# Shaping a minibinder along the edge of a dynein light chain sheet

The surface covered by this binder is an exposed strand edge of a dynein light chain from flowering plants (Mesangiospermae), together with a flanking helix and nearby loops. The binder, 69 residues long, pairs two of its strands with the target backbone and rests a helix alongside.

Target sequence: MLEGKAIIGDTDMLATMQRDALDLAAKALDFFDVTEATEIARYLKKEFDTMYGPGWQCIVGTDFGSFVTHCYGCFIHFYIGSLAILLFKGSAALEDAKAEADRFSALQEIA

Starting binder: GPKYPIGLAFEVPEDEDFEQTMVIPYRDENGERRYLVIRLSYINGEPSETAEEVTEEEARRTIEEMLAQ

In silico complex, binder last:
Amino acid sequence: MLEGKAIIGDTDMLATMQRDALDLAAKALDFFDVTEATEIARYLKKEFDTMYGPGWQCIVGTDFGSFVTHCYGCFIHFYIGSLAILLFKGSAALEDAKAEADRFSALQEIA
Amino acid sequence: GPKYPIGLAFEVPEDEDFEQTMVIPYRDENGERRYLVIRLSYINGEPSETAEEVTEEEARRTIEEMLAQ
């Protein structure tokens, strides 16, 4: 399993959602080369949109940080091999958006 | 050595009014630090998506504006 190669950096997801993200990243690498960062990002985003509703955003690369807003419980930053992956649901306006708190998260700048 | 390109997958939700700003520091292929600001919106049926390279000062100001909201 590729889980032994994955390292969680930061997350507020429940464990099931974390596992989905890691599993999908491993699947993406079965289809795409590590240099196809946009295709990997699109794959993860589209799968999460299907499983967890629309509004997911994804960044893939080796040397990046971020300052984003996201829905509570919908943020993960992790590594698989040499890639860093950030996957989160943006501050989407849902029908009950007032019951869902936006949260700001920041990755440290690369060293 | 070669650096992987930064890959982005963003989508503007179109089911309700929506607005989001993201600031993404990264290193380009030459190792130079760059800053990308992405703005997404869907207002009155009009989707908008912009991505702009900015200076470090503008990126910091944008972050400060985000934190003040």

All structures here are computed, and every verdict reflects a predicted interface, with no affinity measured. Each variant is compared with the reference, the best design up to that point. Substitutions are always in the binder, and target residues are marked as such.

## E11D

Loop residue E11 forms a salt bridge with target K45 and a backbone hydrogen bond to Q57, but lies near the target's acidic D49. The variant outperforms the starting design in silico and becomes the reference. Aspartate makes the same contacts, so they do not explain the gain, though a shorter side chain may hold the charge more steadily.

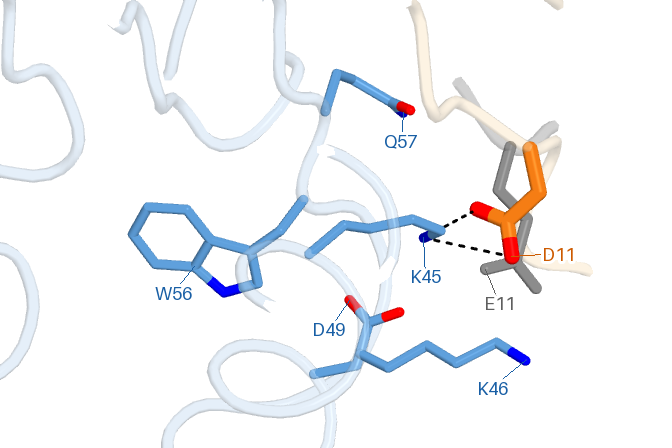
E11D beside target K45, D49 and Q57, with the old side chain gray, the new one orange and target residues blue. Each close-up shows one of several predicted models, with close polar atoms joined by dashes; the text goes by what most predictions agree on, which may be fewer bonds.

## E56A and E65Q

Neither of these helix glutamates has a lasting contact with the target. The modelled interaction is essentially unchanged, and the reference stays. Both replacements also remain clear of the target, which probably explains the tolerance.

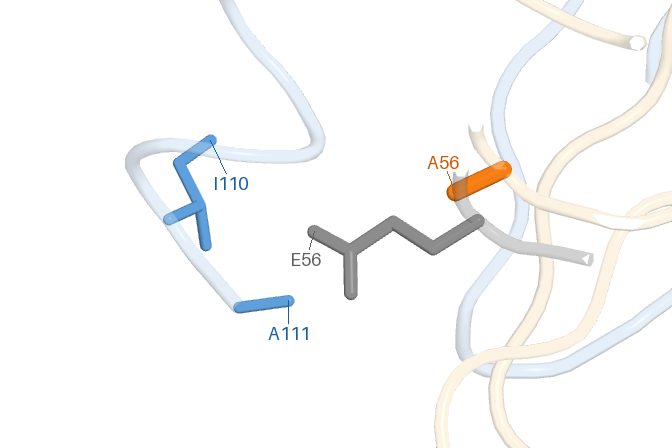
E56A with target I110 and A111.

## A9P and E19P

A9, in the first strand, packs against target A41, R42 and K45 and pairs its backbone with target C58. E19, in the second, only grazes target S91. This variant underperforms badly in silico, and no reliable binding pose emerges. Proline lacks an amide hydrogen and restricts the backbone, so either substitution could disrupt strand pairing.

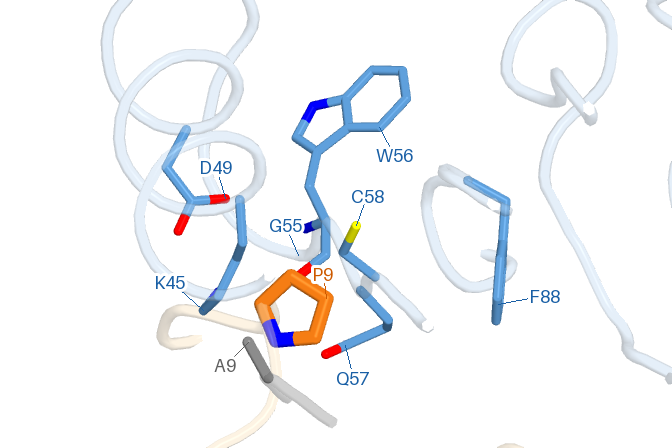
A9P laid onto the earlier design's pose, near target K45, Q57 and C58.

## D15F and V23Y

Loop residue D15 brushes target P54, while V23 pairs its backbone with target F67. The modelled interaction becomes much weaker. Yet F15 packs against target P54, and Y23 keeps its backbone bond while adding contact with target F67. These contacts leave the loss unexplained.

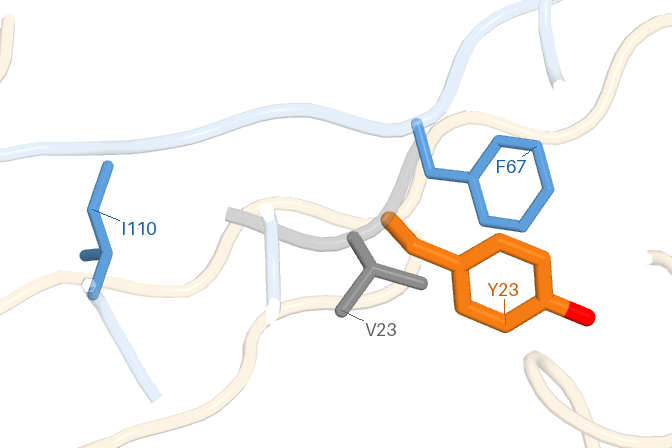
V23Y with target F67 and I110.

## L8D and E65D

L8 rests on target I59, whereas E65 has no persistent partner. The variant falls far below the reference in silico and cannot be placed on the target with confidence. A charge against a hydrophobic side chain is the likelier cause, although aspartate could also unsettle the binder's helix.

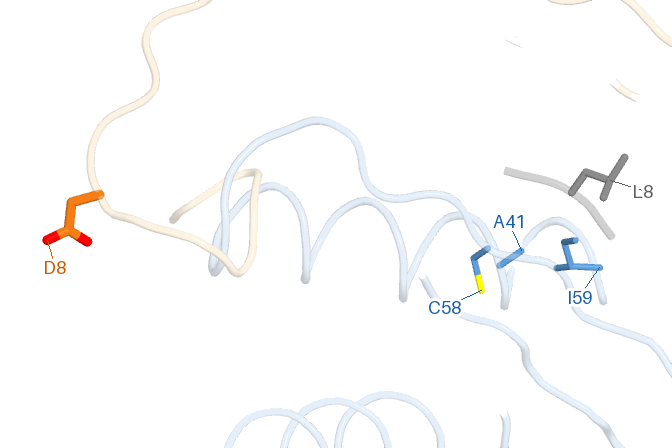
L8D laid onto the earlier design's pose, beside target A41, C58 and I59.

## L8Q and Y35I

L8 covers target I59, and Y35, in the third strand, lies against target I110. The modelled interaction weakens. Q8 only skims target T38, A41 and C58, and I35 has no regular contact. Either loss of hydrophobic packing could be responsible.

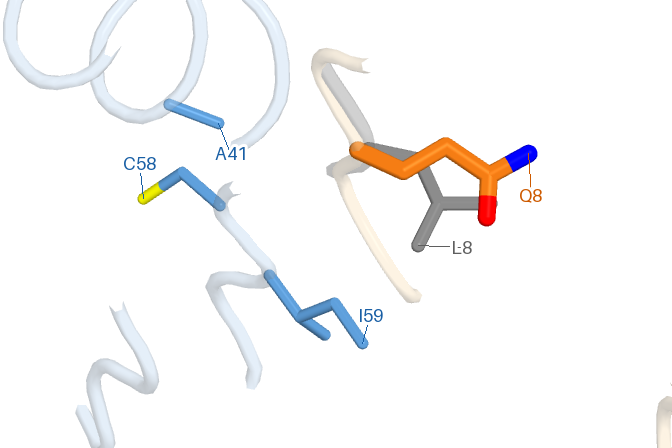
L8Q with target A41, C58 and I59.

## P25E and L67K

P25 pairs its backbone with target G65 and touches target I110, while helix residue L67 leans on target F104. This variant outperforms the reference in silico, and both substitutions are carried forward.

E25 keeps the backbone bond, packs against target F104 and L107, and hydrogen-bonds to the backbone of target S105. K67 lies against target F67 and forms a salt bridge with target D102. Binder V23, R33 and Y35 also gain contacts with the target's C-terminal tail, though Y26 and R27 lose packing elsewhere. A better-held tail plausibly accounts for the gain, but neither substitution can be credited alone.

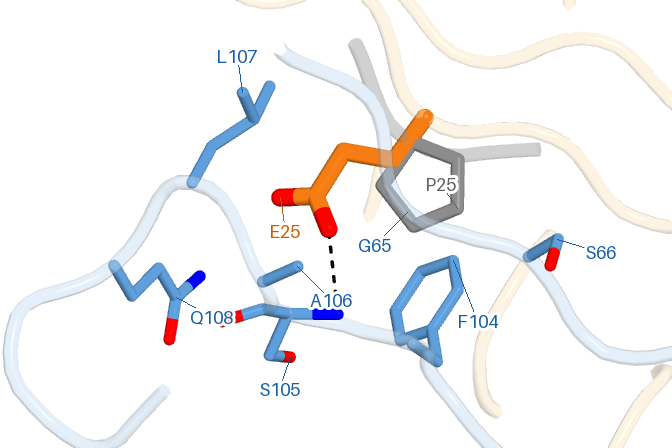
P25E among target G65, F104, S105 and L107.

## A9Q and D11Y

A9 fits against the target helix and pairs with target C58, and D11 bridges to target K45. The modelled interaction weakens sharply. Q9 touches only target A41 and loses the backbone bond, while Y11 still meets target K45 but cannot pair with its charge. Crowding and the missing salt bridge may both contribute.

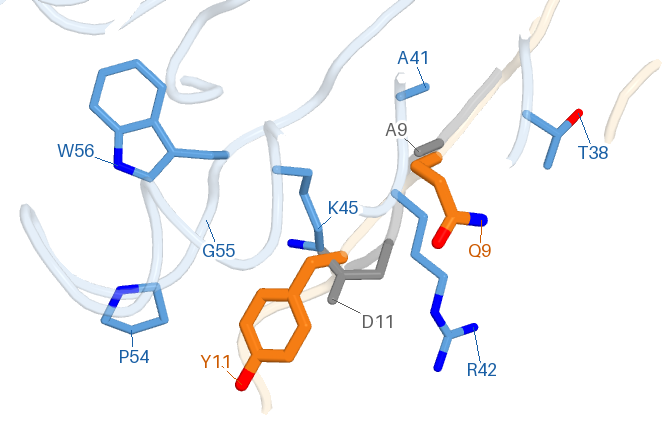
A9Q and D11Y near target A41, R42, K45 and P54.

## D11L and K67Y

D11 and K67 form salt bridges with target K45 and D102, respectively. In silico, the variant underperforms by a wide margin. L11 still packs on target K45 but loses its backbone bond to Q57, and Y67 touches target F67 and I110. Nonpolar contact apparently fails to compensate for the lost polar pairings.

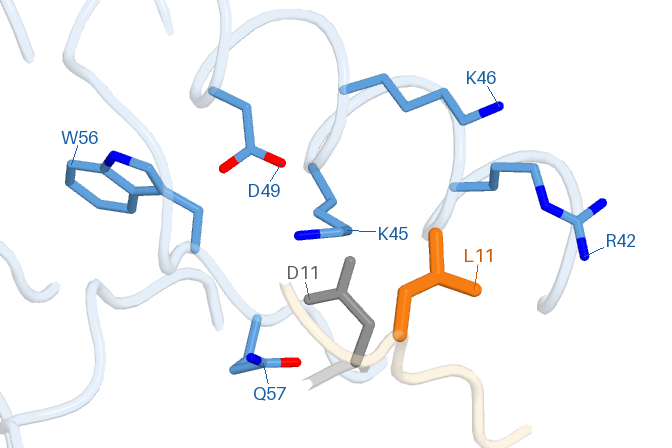
D11L with target K45, D49 and Q57.

## E19D

E19 now lies against target A93. The variant performs about as well as the reference in silico and is not retained. D19 keeps that contact, suggesting that the length of this acid matters little.

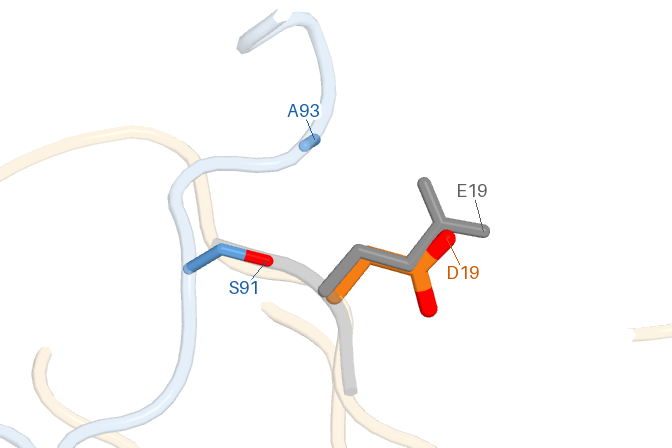
E19D with target S91 and A93.

## G7D

G7 pairs with target V60 through its backbone alone. With the substitution, the modelled interaction gets weaker. D7 preserves the pairing, touches target A37 and hydrogen-bonds to T38, but binder P13, E19 and M22 each lose a contact. Making room for a side chain may shift the binder, costing more than the new bond returns.

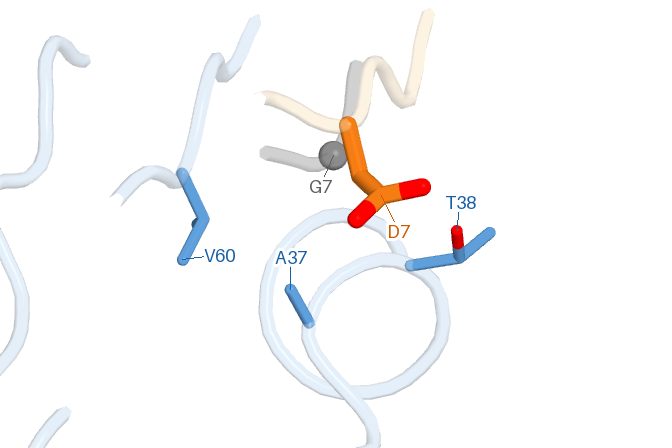
G7D with target A37, T38 and V60.

## D11Y and Q20S

D11 holds target K45 and Q57, while Q20 hydrogen-bonds to the backbone of target T69 and packs against target F88. The variant heavily underperforms in silico. Y11 moves to target P54 and G55, and the short S20 scarcely reaches target T69. Every variant lacking an acid at position 11 fares much worse, which points to the salt bridge, although each carries a second substitution.

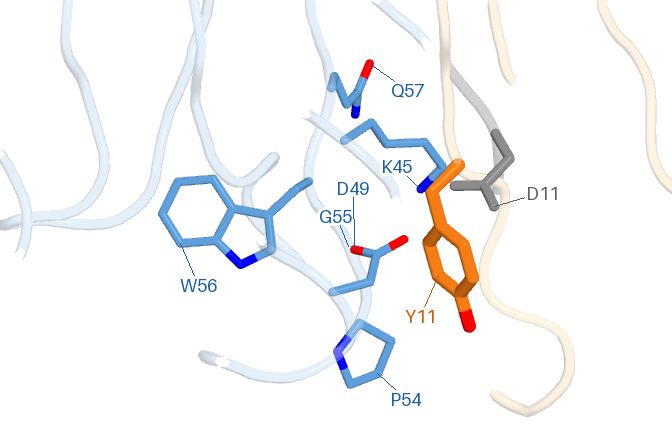
D11Y with target K45, P54, G55 and Q57.

## I6V and V23L

I6 spans target I59 and F64, and V23 packs on target F104 while pairing with F67. A weaker modelled interaction results. V6 reaches only target F64, and L23 packs on target F67 instead of F104. Binder E25 and R33 also let go of target L107, so a looser hold on the tail may be involved.

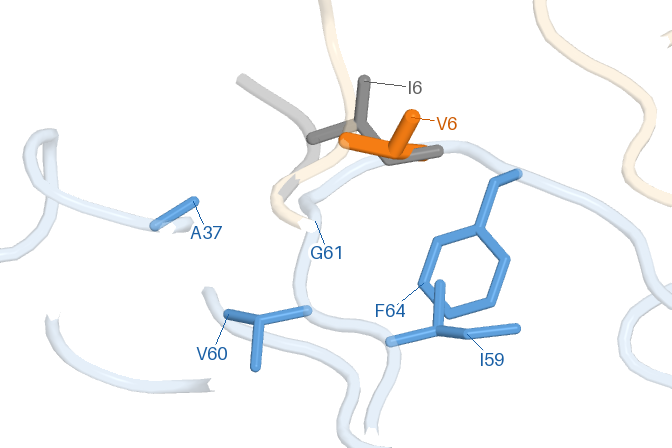
I6V with target I59 and F64.

## L8V and E16Q

L8 sits on target I59, and loop residue E16 makes only glancing contact with target A92. The modelled interaction gets stronger, and this variant becomes the reference. V8 retains the contact with target I59, and Q16 settles against target A92. Valine is hydrophobic and favors strands, while neutral glutamine may approach the target loop more easily, but their contributions cannot be separated.

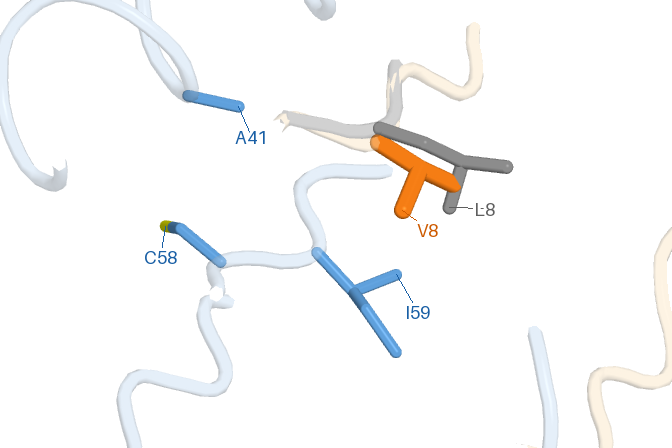
L8V with target A41, C58 and I59.

## Q16D and R33T

Q16 touches target A92, and R33, in the third strand, lies along target L107. The variant underperforms in silico. Neither shorter replacement keeps a stable contact, and binder P5 loses its backbone bond to target T62. Reduced reach at either position is a plausible cause.

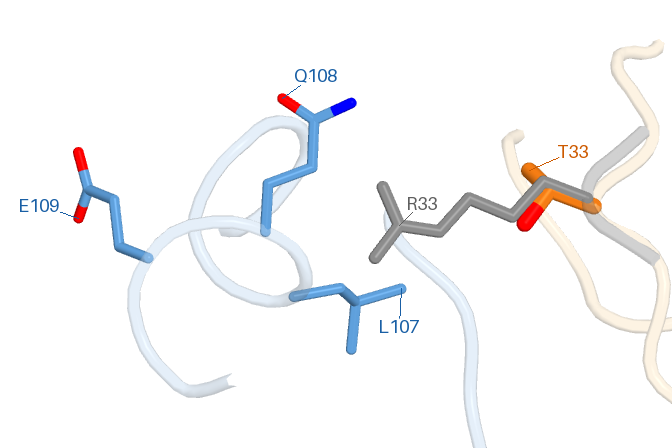
R33T with target L107, Q108 and E109.

## A9R and E25L

A9 nestles against the target helix, and E25 hydrogen-bonds to the backbone of target S105. The modelled interaction is far weaker. R9 keeps its strand pairing but brings a positive charge close to target R42. L25 packs well against the tail yet cannot make the side-chain hydrogen bond. Repulsion and the lost bond are both candidates.

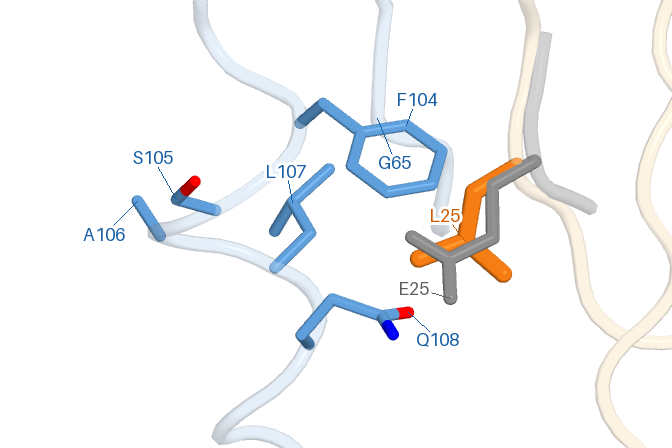
E25L with target G65, F104, S105 and L107.

## A9G and E25F

A9 contacts target A41, R42 and K45, while E25 engages target F104, S105 and L107. Against the reference, this variant underperforms in silico. G9 retains only its backbone bond, and F25 lies on target G65 and S66 with no hold on the tail. Alanine may be just large enough to fill its site, though every test of position 9 includes another substitution.

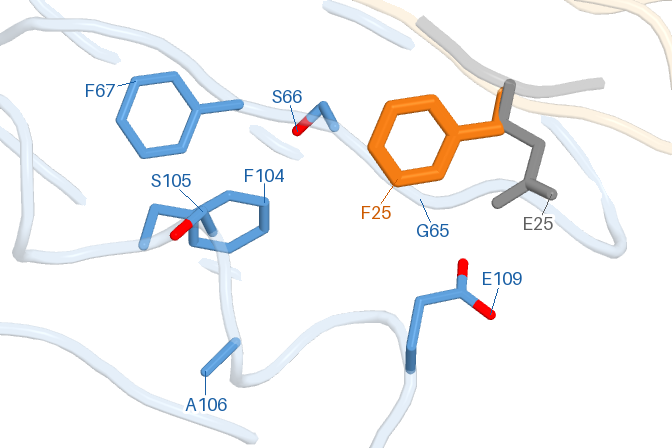
E25F with target G65, S66, F104 and S105.

## F10I and R27K

F10 packs against target Q57. R27 forms a salt bridge with target D63, touches target L107 and I110, and hydrogen-bonds to the backbone of target Q108. The modelled interaction gets weaker. I10 keeps its contact, whereas K27 still touches target L107 but bridges to E109 instead. Lysine may be unable to hold several polar partners as arginine does, although F10I could also contribute.

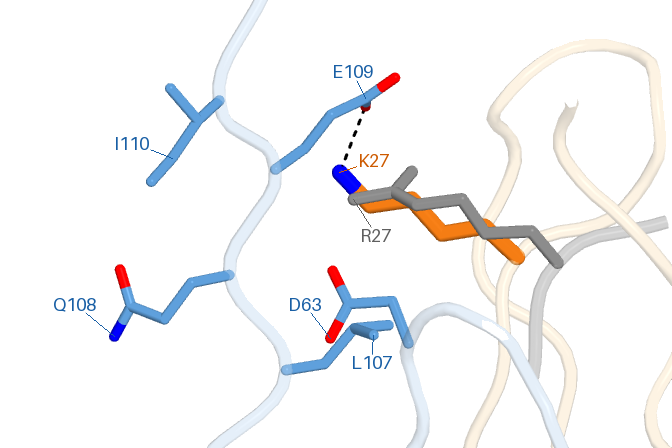
R27K with target D63, L107, Q108 and E109.

## What this target wants from a binder

The best design carries L8V, E11D, E16Q, P25E and L67K. It far outperforms the starting design in silico, with a confidently predicted interface.

Final binder: GPKYPIGVAFDVPEDQDFEQTMVIEYRDENGERRYLVIRLSYINGEPSETAEEVTEEEARRTIEEMKAQ

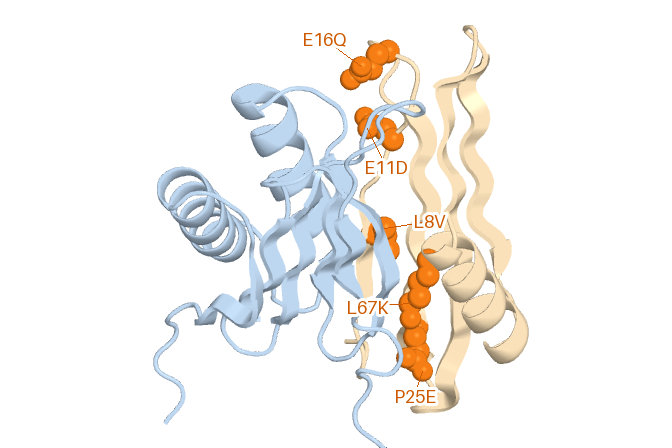
The final complex, with the target pale blue, the binder pale orange and side chains that differ from the start as orange spheres.

The predictions favor intact backbone pairing, with binder positions 7 and 9 against target V60 and C58, and positions 23 and 25 against target F67 and G65. The first strand does best with compact residues: glycine at 7, a hydrophobic valine at 8 over target I59, and alanine at 9 against the target helix.

Around this core, the models favor aspartate at 11 for target K45 and lysine at 67 for target D102. Glutamate at 25 and arginine at 27 hydrogen-bond to the tail's backbone, while V23, R33 and Y35 pack against it. Apart from positions 7 and 11, these preferences rest on paired substitutions and remain tentative.

The predictions argue against proline at 9 or 19, polar residues at 8, bulk at 7 or 9, and trading salt bridges or hydrogen bonds for hydrophobic contact.